# Fitting an antibody to a YopX domain protein

The surface this antibody covers is a patch of beta strands and the loops beside them, with acidic and basic side chains lying next to a pair of tryptophans. It belongs to a bacterial YopX protein domain-containing protein.

Target sequence: MDKNLNKFIYDRHSNIIFSLQNSRIRGIKFHNKTLTLKPDTLFRYIDNEEKEYTGEICFKNCDLDLCSVLIFNKTLGKGRFMGNAVSLEEFMGSHKDSEFEIITEGYFGNTTTYSGWLWDEGKNPVSAIMYIWNSGNMEYCIDGEI

The starting antibody Fv: VH: QVQLQESGPGLVKPSETLSLTCTVSGFSVSDYMLHWVRQAPGKGLEWLGVISDNGPTKYNTPFTSRLTISVDTSKNQFSLKLSSVTAADTAVYYCARGTLGSLPHWGQGTLVTVSS VL: EIVLTQSPDFQSVTPKEKVTITCRASQSVVTRLHWYQQKPDQSPKLLIKHADELQSGIPSRFSGSGSGTDFTLTINSLEAEDAATYYCQQYKSLPLTFGQGTKLEIK

Folding the sequences together gives this model.
């Protein structure tokens, strides 16, 4: 299949190329050691303007056994702090129709963290943290400007 | 089966408080985000607000001083109170369940007429 | 607040024709836009999510497209049962807002 994409390789020791704050991940795929996330938008700031894009985020040479999601059932103000850790592979199966809203993003070494809200079929949202490990490139595959 | 049903008085006098209840079945009100939407006769849809246990409780801007949405978990109900009503508040009122984004489950609606 | 303006307000249509309804947002909603169908004396029914994703149980003659500020709902071959009022709704920001509606009637 022919891809008509602009690819941007992200060096985790450099400044952010695209912001994902408030993006919602609505798709997660894993194929041939590549983890692909599908956010509903990616943001870039050019000349003090926010530009919006569609595209994907690819994590090359990803080991799903080293990737996980922490899902909290209640954080702050309601009952005791409780949560569950699942592998990213398990999360992909059990939450395939969920949206992960990114609030913060962290990059260091071979690790990427996204934290924010997990939205599941009208249920009250819960806090969640996604951990991704990959030893290859992290890449933005941009479809176009919105 | 997910079901929502609005109930309350069909006629309310001007300056009084409109009070409606949504009774739900097939889910617990404490686990889901719950909305009120209204539609004046012959007009479009107007979102009033949303309540949730762990997430936002928000009212549409024109209603922030007059609108209260609340939950009664023991009765598995949520409610709407709109104070100081006028003829402009005459509408069909719907309760709905959904995310902040989409509303796939709606009640049947109940007409409330504000008249002397 | 994000204002959604639909066009046309009203359209009289013939079965089997292709019908196009537009929705314009006052600022970008990315793809965070839904379409609803409301038949007379009924509650609204979700048709299309996220600009272009057909809701389960909705006939394939319905489709959606667009991003940013300009969105389109298309009924590829109109059926008599499609006579209804159609609303777009954005969820980019609160308050949630709906378009004013587009009423389709059968000739």
């Amino acid at each position: 299949m022919d891809k008509n994409l602009n690819k941007f390789i992200y060096d985790r020791h450099s400044n952010i190329i695209f912001s994902l704050q408030n993006s919602r991940i609505r798709g997660i795929k894993f194929h041939n050691k590549t983890l692909t996330l599908k956010p509903d938008t990616l943001f870039r700031y050019i000349d003090n303007e926010e530009k919006e894009y569609t595209g994907e985020i690819c994590f090359k040479n990803c080991d799903l056994d080293l990737c996980s999601v922490l899902i909290f059932n209640k954080t702050l103000g309601k009952g005791r702090f409780m949560g569950n850790a699942v592998s990213l592979e398990e999360f992909m199966g059990s939450h395939k129709d969920s949206e992960f809203e990114i609030i913060t993003e962290g990059y260091f070494g071979n690790t990427t963290t996204y934290s924010g809200w997990l939205w599941d079929e009208g249920k009250n949202p819960v806090s969640a943290i996604m951990y991704i490990w990959n030893s290859g490139n992290m890449e933005y595959c941009i479809d176009g400007e919105i | 089966q997910v079901q929502l049903q609005e109930s309350g008085p069909g006629l309310v006098k001007p300056s009084e408080t409109l009070s409606l209840t949504c009774t739900v079945s097939g889910f617990s009100v404490s686990d889901y985000m719950l909305h009120w939407v209204r539609q004046a006769p012959g007009k479009g849809l107007e979102w009033l607000g949303v309540i949730s246990d762990n997430g936002p409780t928000k009212y549409n801007t024109p209603f922030t001083s007059r609108l209260t949405i609340s939950v009664d978990t023991s009765k598995n109900q949520f409610s709407l109170k709109l104070s100081s009503v006028t003829a402009a508040d005459t509408a069909v009122y719907y309760c709905a369940r959904g995310t902040l984004g989409s509303l796939p489950h709606w009640g049947q609606g109940t007409l409330v007429t504000v008249s002397s | 607040e994000i204002v959604l303006t639909q066009s046309p307000d009203f359209q009289s249509v013939t079965p089997k024709e292709k019908v196009t309804i537009t929705c314009r947002a006052s600022q970008s909603v990315v793809t965070r836009l839904h379409w609803y169908q409301q038949k007379p004396d009924q509650s609204p029914k979700l048709l299309i999510k996220h600009a272009d994703e057909l809701q389960s149980g909705i006939p394939s003659r319905f489709s959606g497209s667009g991003s940013g500020t300009d969105f389109t709902l298309t009924i590829n071959s109109l059926e008599a049962e499609d006579a209804a009022t159609y609303y777009c709704q954005q969820y980019k920001s609160l308050p949630l807002t709906f378009g004013q509606g587009t009423k389709l009637e059968i000739k």

Residues are numbered sequentially along each chain, rather than by an antibody scheme. Antibody residues are marked VH or VL, and unmarked ones belong to the target. All structures and binding effects here are computed predictions, with nothing measured in the lab. Each variant is built on the best design so far and compared with it.

## CDR-L1 and the base of CDR-H3

What does VL S28E/R32S do to CDR-L1? It is predicted to weaken binding sharply. In the starting design, VL S28 hydrogen-bonds to E52, while VL R32 forms a salt bridge with D40 and a hydrogen bond to the N22 backbone, despite sitting near the positive R24. The variant cannot be placed reliably on the target. Adding a negative charge and removing a positive one probably suits this acidic patch poorly.

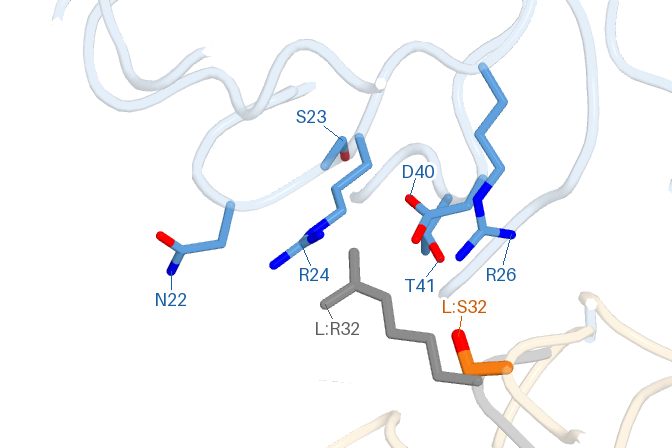
VL R32S near N22, R24 and D40, with the old side chain in gray, the new one in orange and target residues in blue. Here and below, any dashes link polar atoms that lie close in one sampled model; the description keeps to bonds found in a majority of the models.

How does an aromatic replacement, VL R32Y, fare alongside VH S52L/G98A? This too is predicted to weaken binding greatly, leaving no dependable model of the complex. Tyrosine cannot form the salt bridge to D40. VH S52 and VH G98 only graze N124 and G122, respectively, but larger residues there might crowd the target loop, so the cause remains open.

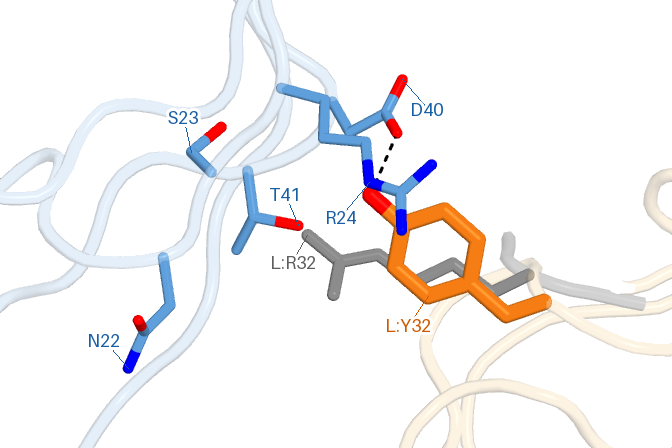
VL R32Y beside the target's N22, R24, D40 and T41.

What about VH T99A, on its own in CDR-H3? It is predicted to strengthen binding and is carried forward. The threonine just brushes E121 and G122, whereas the alanine rests against G122. Elsewhere, VH N54 gains a hydrogen bond to the P125 backbone. Trimming a branched side chain may let the target loop settle closer to the antibody.

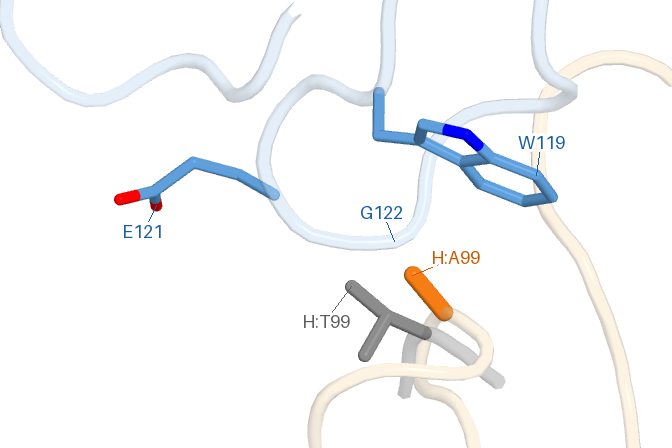
VH T99A with the target's W119, E121 and G122.

## CDR-H1 and the loop around N124

What follows from VH M33Y/G98A with VL S28Y? Predicted binding is much weaker, and the variant is dropped. Before the change, VH M33 lies against W119 and P125, and its backbone hydrogen-bonds to G122 and N124. A rigid tyrosine may not fit where flexible methionine does. However, the new contacts are uncertain, and enlarging VH G98 or disturbing the bond from VL S28 to E52 could also contribute.

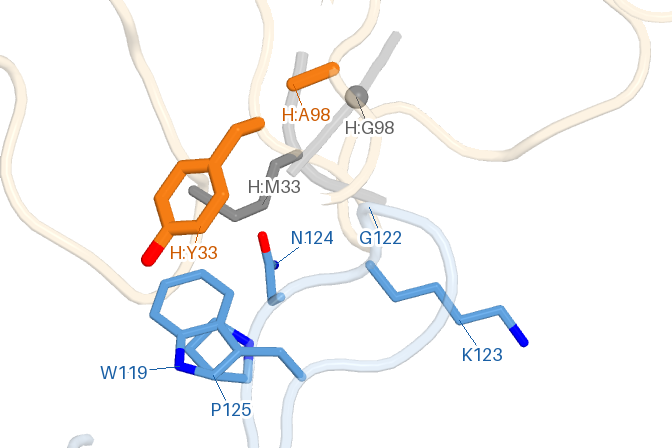
VH M33Y/G98A by W119 and the target loop from G122 to P125.

Does VH S30N make a difference? Predicted binding stays about the same, so the serine remains. Both residues hydrogen-bond to N124 through the backbone, which would explain why swapping the side chain matters little.

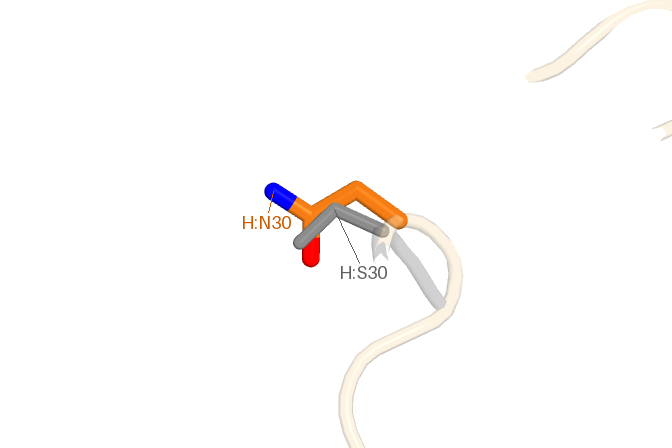
VH S30N, with no target residue close enough to be drawn.

And VH S30Q/Y32E/G98L? Together these mutations are predicted to weaken binding severely, and no clear binding arrangement emerges. The backbone bond at VH position 30 need not depend on serine, but glutamate removes the VH Y32 ring that lies against G122 and K123. Leucine also adds considerable bulk where VH G98 skims G122. Either change could unseat the loop.

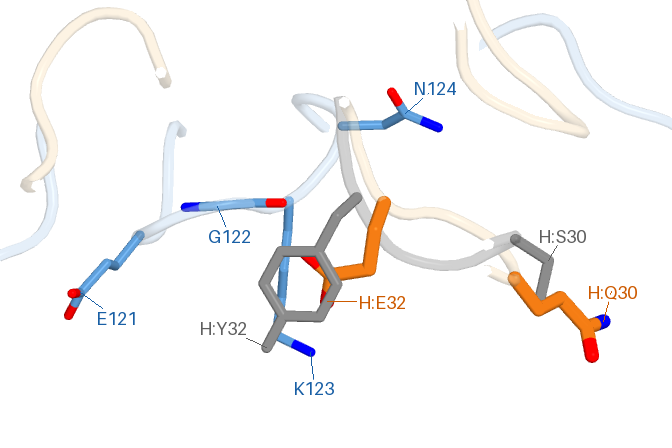
VH S30Q/Y32E next to the target's E121, G122, K123 and N124.

What happens when three neighbours change at once, in VH D31T/Y32T/M33D? The set is predicted to weaken binding by a wide margin. The original residues hold the target loop through backbone hydrogen bonds to N124 and G122, plus side-chain packing against W119, G122, K123 and P125. The variant's position is unresolved, but short polar side chains would plausibly lose much of that packing, and aspartate is a poor partner for tryptophan and proline.

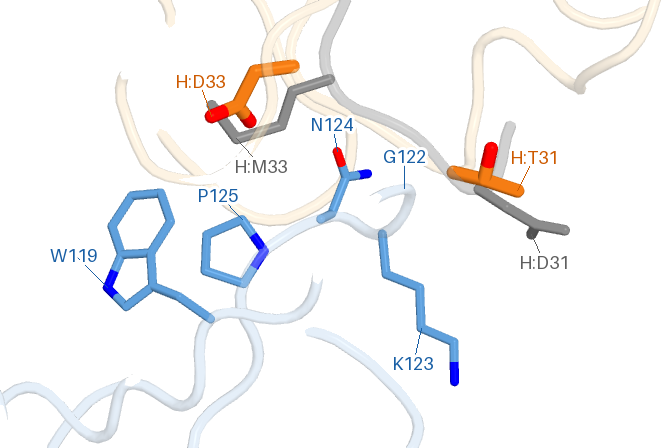
VH D31T/M33D with the target's W119, G122, N124 and P125.

## Around W119, P125 and the light-chain contacts

How does the antibody respond to VH S30G/L100S? Binding is predicted to be essentially unchanged, and neither mutation is kept. Glycine preserves the backbone bond to N124. In CDR-H3, serine gives up the leucine's packing against W119 and makes only glancing contact with it, R24 and E99. The bond from VH N54 to P125 also disappears, and the contacts do not explain why these losses cost so little.

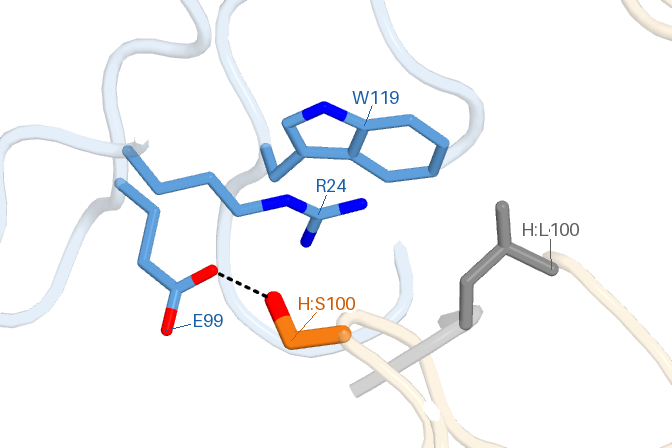
VH L100S among the target's R24, E99 and W119.

What comes of combining VH S52L/N54E with VL V30G? The combination is predicted to weaken binding drastically. In the best design so far, VH S52 and VH N54 in CDR-H2 hydrogen-bond to N124 and the P125 backbone, while VL V30 sits against T41 and I146. There is no trustworthy structure for the variant, but leucine lacks serine's hydroxyl and glycine has no side chain to pack, so both chains may lose their hold.

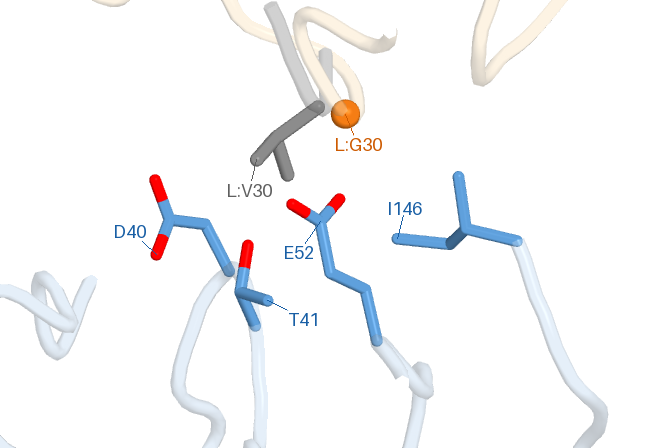
VL V30G near the target's D40, T41, E52 and I146.

What does VH L100S do alone? It leaves predicted binding about level, and the leucine stays. This time the serine hydrogen-bonds to R24, and VH D31 picks up a salt bridge with K74. These polar contacts may offset the lost packing against W119, though both serine variants suggest that the leucine is simply dispensable.

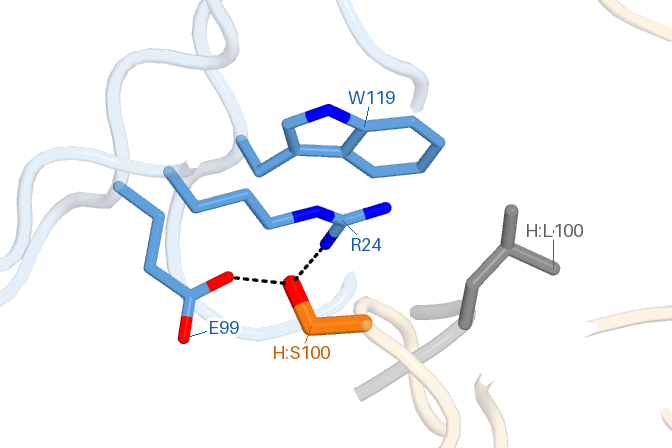
The single mutation VH L100S, shown with R24, E99 and W119.

What if VH L100Q is paired with VL E53W? The pair is predicted to weaken binding substantially. Glutamine still lies against W119, but in CDR-L2 the tryptophan trades a salt bridge with R26 for packing against it. VH N54 also loses its bond to P125. Because VH position 100 tolerates serine, the lost charge pair is a reasonable suspect, although neither mutation is tested alone.

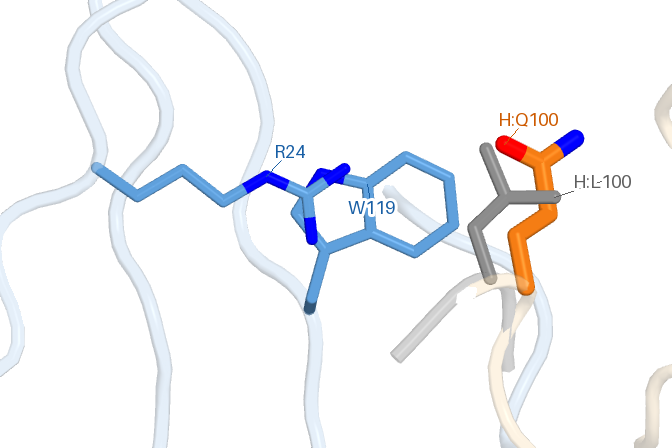
VH L100Q beside the target's R24 and W119.

How do two modest swaps, VH N54T and VL V30I, play out? They are predicted to strengthen binding, and both join the best design so far. Threonine keeps the hydrogen bond to the P125 backbone. Isoleucine, one carbon larger than valine, retains T41 and I146 and extends the packing to D40 and E52. A fuller fit there is a plausible reason for the gain, though the threonine may share in it.

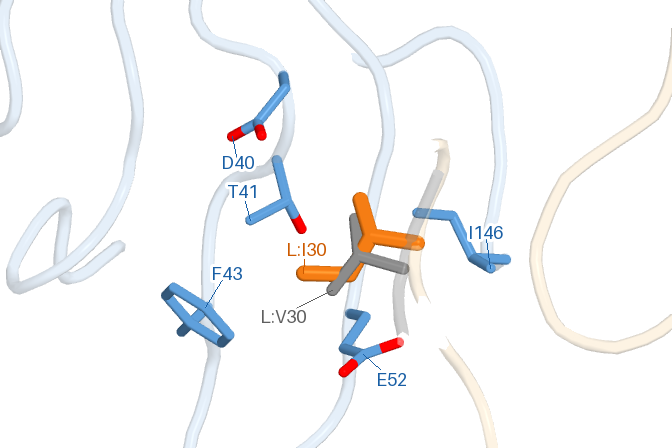
VL V30I with the target's D40, T41, F43, E52 and I146.

What is the effect of VH A99Y with VL I30R? They are predicted to weaken binding heavily and are discarded. Where alanine now only brushes G122, tyrosine packs against the target's E99 and W119 and hydrogen-bonds to E99. Arginine exchanges contact with D40 and I146 for F43 and a salt bridge to E52, while VL S67 comes to rest against I146. These contacts look attractive and do not account for the result, although fitting two large side chains may introduce strain.

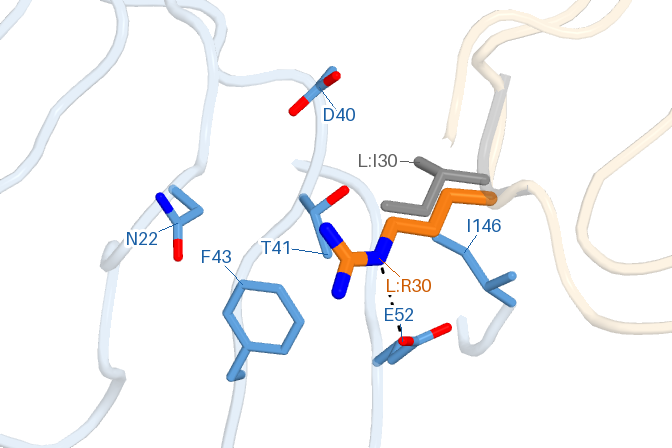
VL I30R among target residues including T41, F43, E52 and I146.

## CDR-H1, CDR-H2 and CDR-L3

What does the single mutation VH M33N do? It is predicted to weaken binding markedly. Asparagine makes a backbone hydrogen bond to N124 but loses the methionine's packing against W119 and P125, along with the backbone bond to G122. The bond from VH S52 to N124 goes too. This isolates the position's importance and, consistent with the tyrosine and aspartate variants, suggests a need for a flexible, nonpolar side chain.

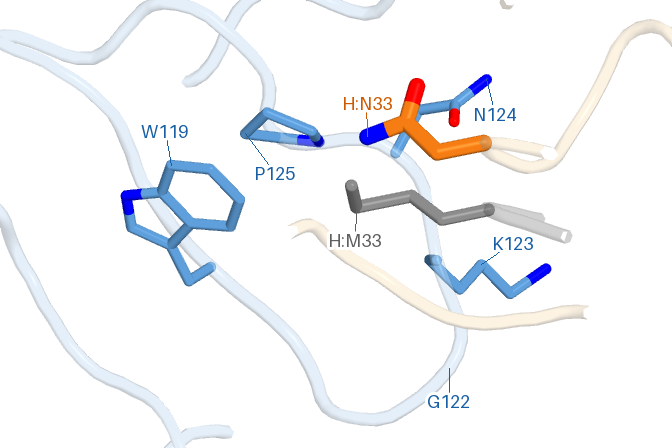
VH M33N facing W119 and the target loop from G122 to P125.

Where do VH D53E/G55L and VL K92R take the design? They are predicted to strengthen binding, and all three are retained. In CDR-H2, leucine replaces a glycine that hardly reaches P125 and nestles against W117, W119 and P125, a natural setting for a hydrophobic side chain. VH D53, paired with K78 at the start, by now only grazes N124, whereas the glutamate's backbone hydrogen-bonds to N124.

In CDR-L3, arginine's broad charged group forms salt bridges with both E50 and E52, where lysine reaches only E52. VH T54 also gains packing against N124, and VL R32 gains a hydrogen bond to N22. The hydrophobic cover and the extra salt bridge both look useful, but their effects cannot be separated.

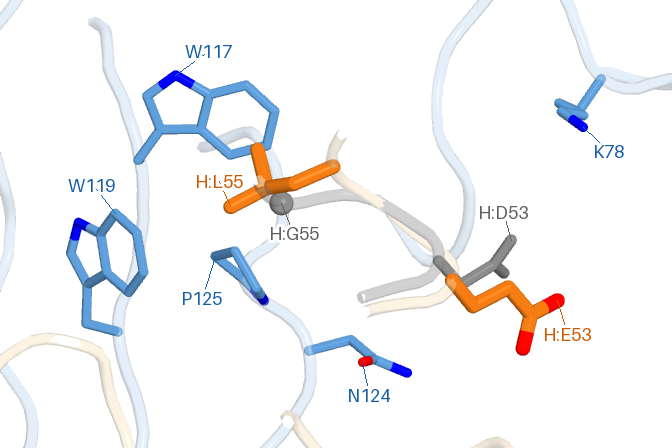
VH D53E/G55L with the target's K78, W117, W119, N124 and P125.

Does reworking CDR-H2 as VH E53D/T54N/L55I shift the balance? Predicted binding is much the same, so the variant is not adopted. Aspartate keeps the backbone bond to N124 and adds a salt bridge with K74, while asparagine reproduces the threonine's contacts. Isoleucine only skims L76, W117 and P125, and VL R32 loses its extra bond to N22. The gains and losses may roughly cancel.

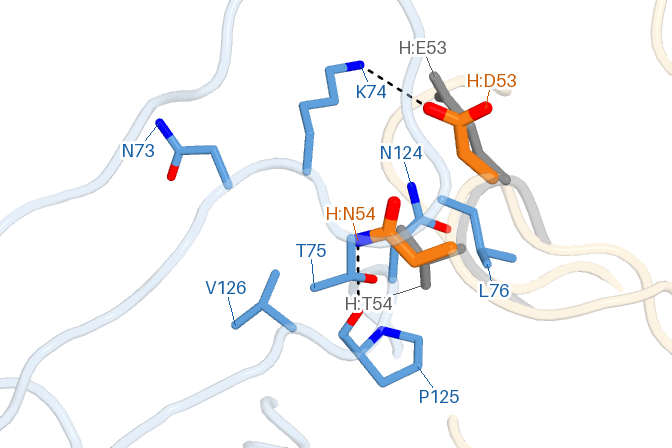
VH E53D/T54N near target residues including K74, L76, N124 and P125.

What about VH Y32F/E53R, which removes a hydroxyl and reverses a charge? Binding is predicted to hold steady, and the best design so far stands. Phenylalanine lies against G122 and K123 as tyrosine does, and arginine keeps the backbone bond to N124, although VH S52 loses its own bond to that residue. The ring seems sufficient at VH position 32, and charge appears to matter little at VH position 53.

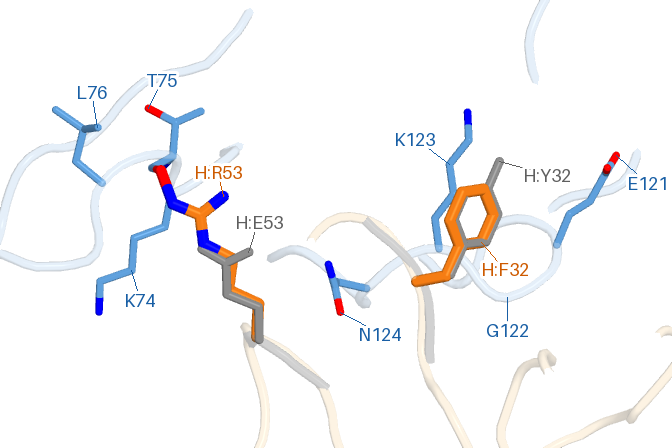
VH Y32F/E53R with target residues including K74, G122, K123 and N124.

## The interface as a whole

The best design overall carries VH D53E/N54T/G55L/T99A and VL V30I/K92R, and it is predicted to bind far more strongly than the starting antibody.

Its sequence: VH: QVQLQESGPGLVKPSETLSLTCTVSGFSVSDYMLHWVRQAPGKGLEWLGVISETLPTKYNTPFTSRLTISVDTSKNQFSLKLSSVTAADTAVYYCARGALGSLPHWGQGTLVTVSS VL: EIVLTQSPDFQSVTPKEKVTITCRASQSVITRLHWYQQKPDQSPKLLIKHADELQSGIPSRFSGSGSGTDFTLTINSLEAEDAATYYCQQYRSLPLTFGQGTKLEIK

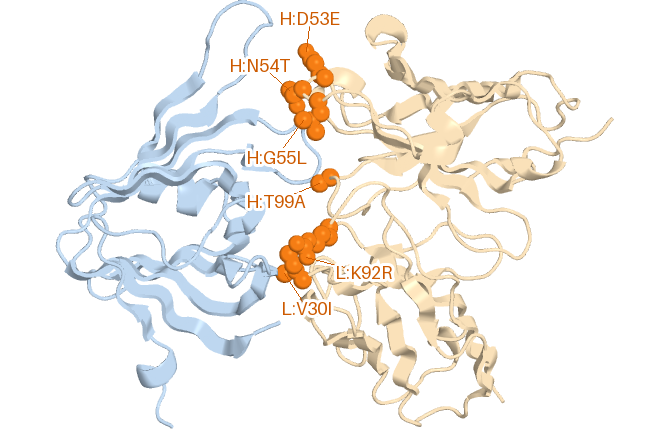
The whole final complex, with the target in pale blue, the antibody in pale orange and side chains that differ from the start as orange spheres.

The predictions favor a heavy chain that grips the loop from G122 to P125 with hydrogen bonds, many through the backbone, and covers the neighbouring tryptophans with nonpolar side chains. The clearest evidence supports methionine at VH 33 and a small alanine at VH 99. An aromatic ring at VH 32, small hydrogen-bonding residues at VH 52 and 54, and leucine at VH 55 complete the modelled fit. VH 30, 53 and 100 allow some variety.

On the light chain, the predictions favor isoleucine at VL 30 against T41 and I146, with arginines at VL 32 and 92 facing the acidic D40, E50 and E52. VL S28 and VL H50 add hydrogen bonds to E52 and E99.

They argue most directly against a short polar residue at VH 33. On the less certain evidence of combined mutations, they also discourage enlarging VH G98, placing bulky residues at VH 52 or 99, putting glycine or arginine at VL 30, and replacing VL S28 or VL R32. The same caution applies to tryptophan at VL 53, even though the original salt bridge to R26 is absent from the final model.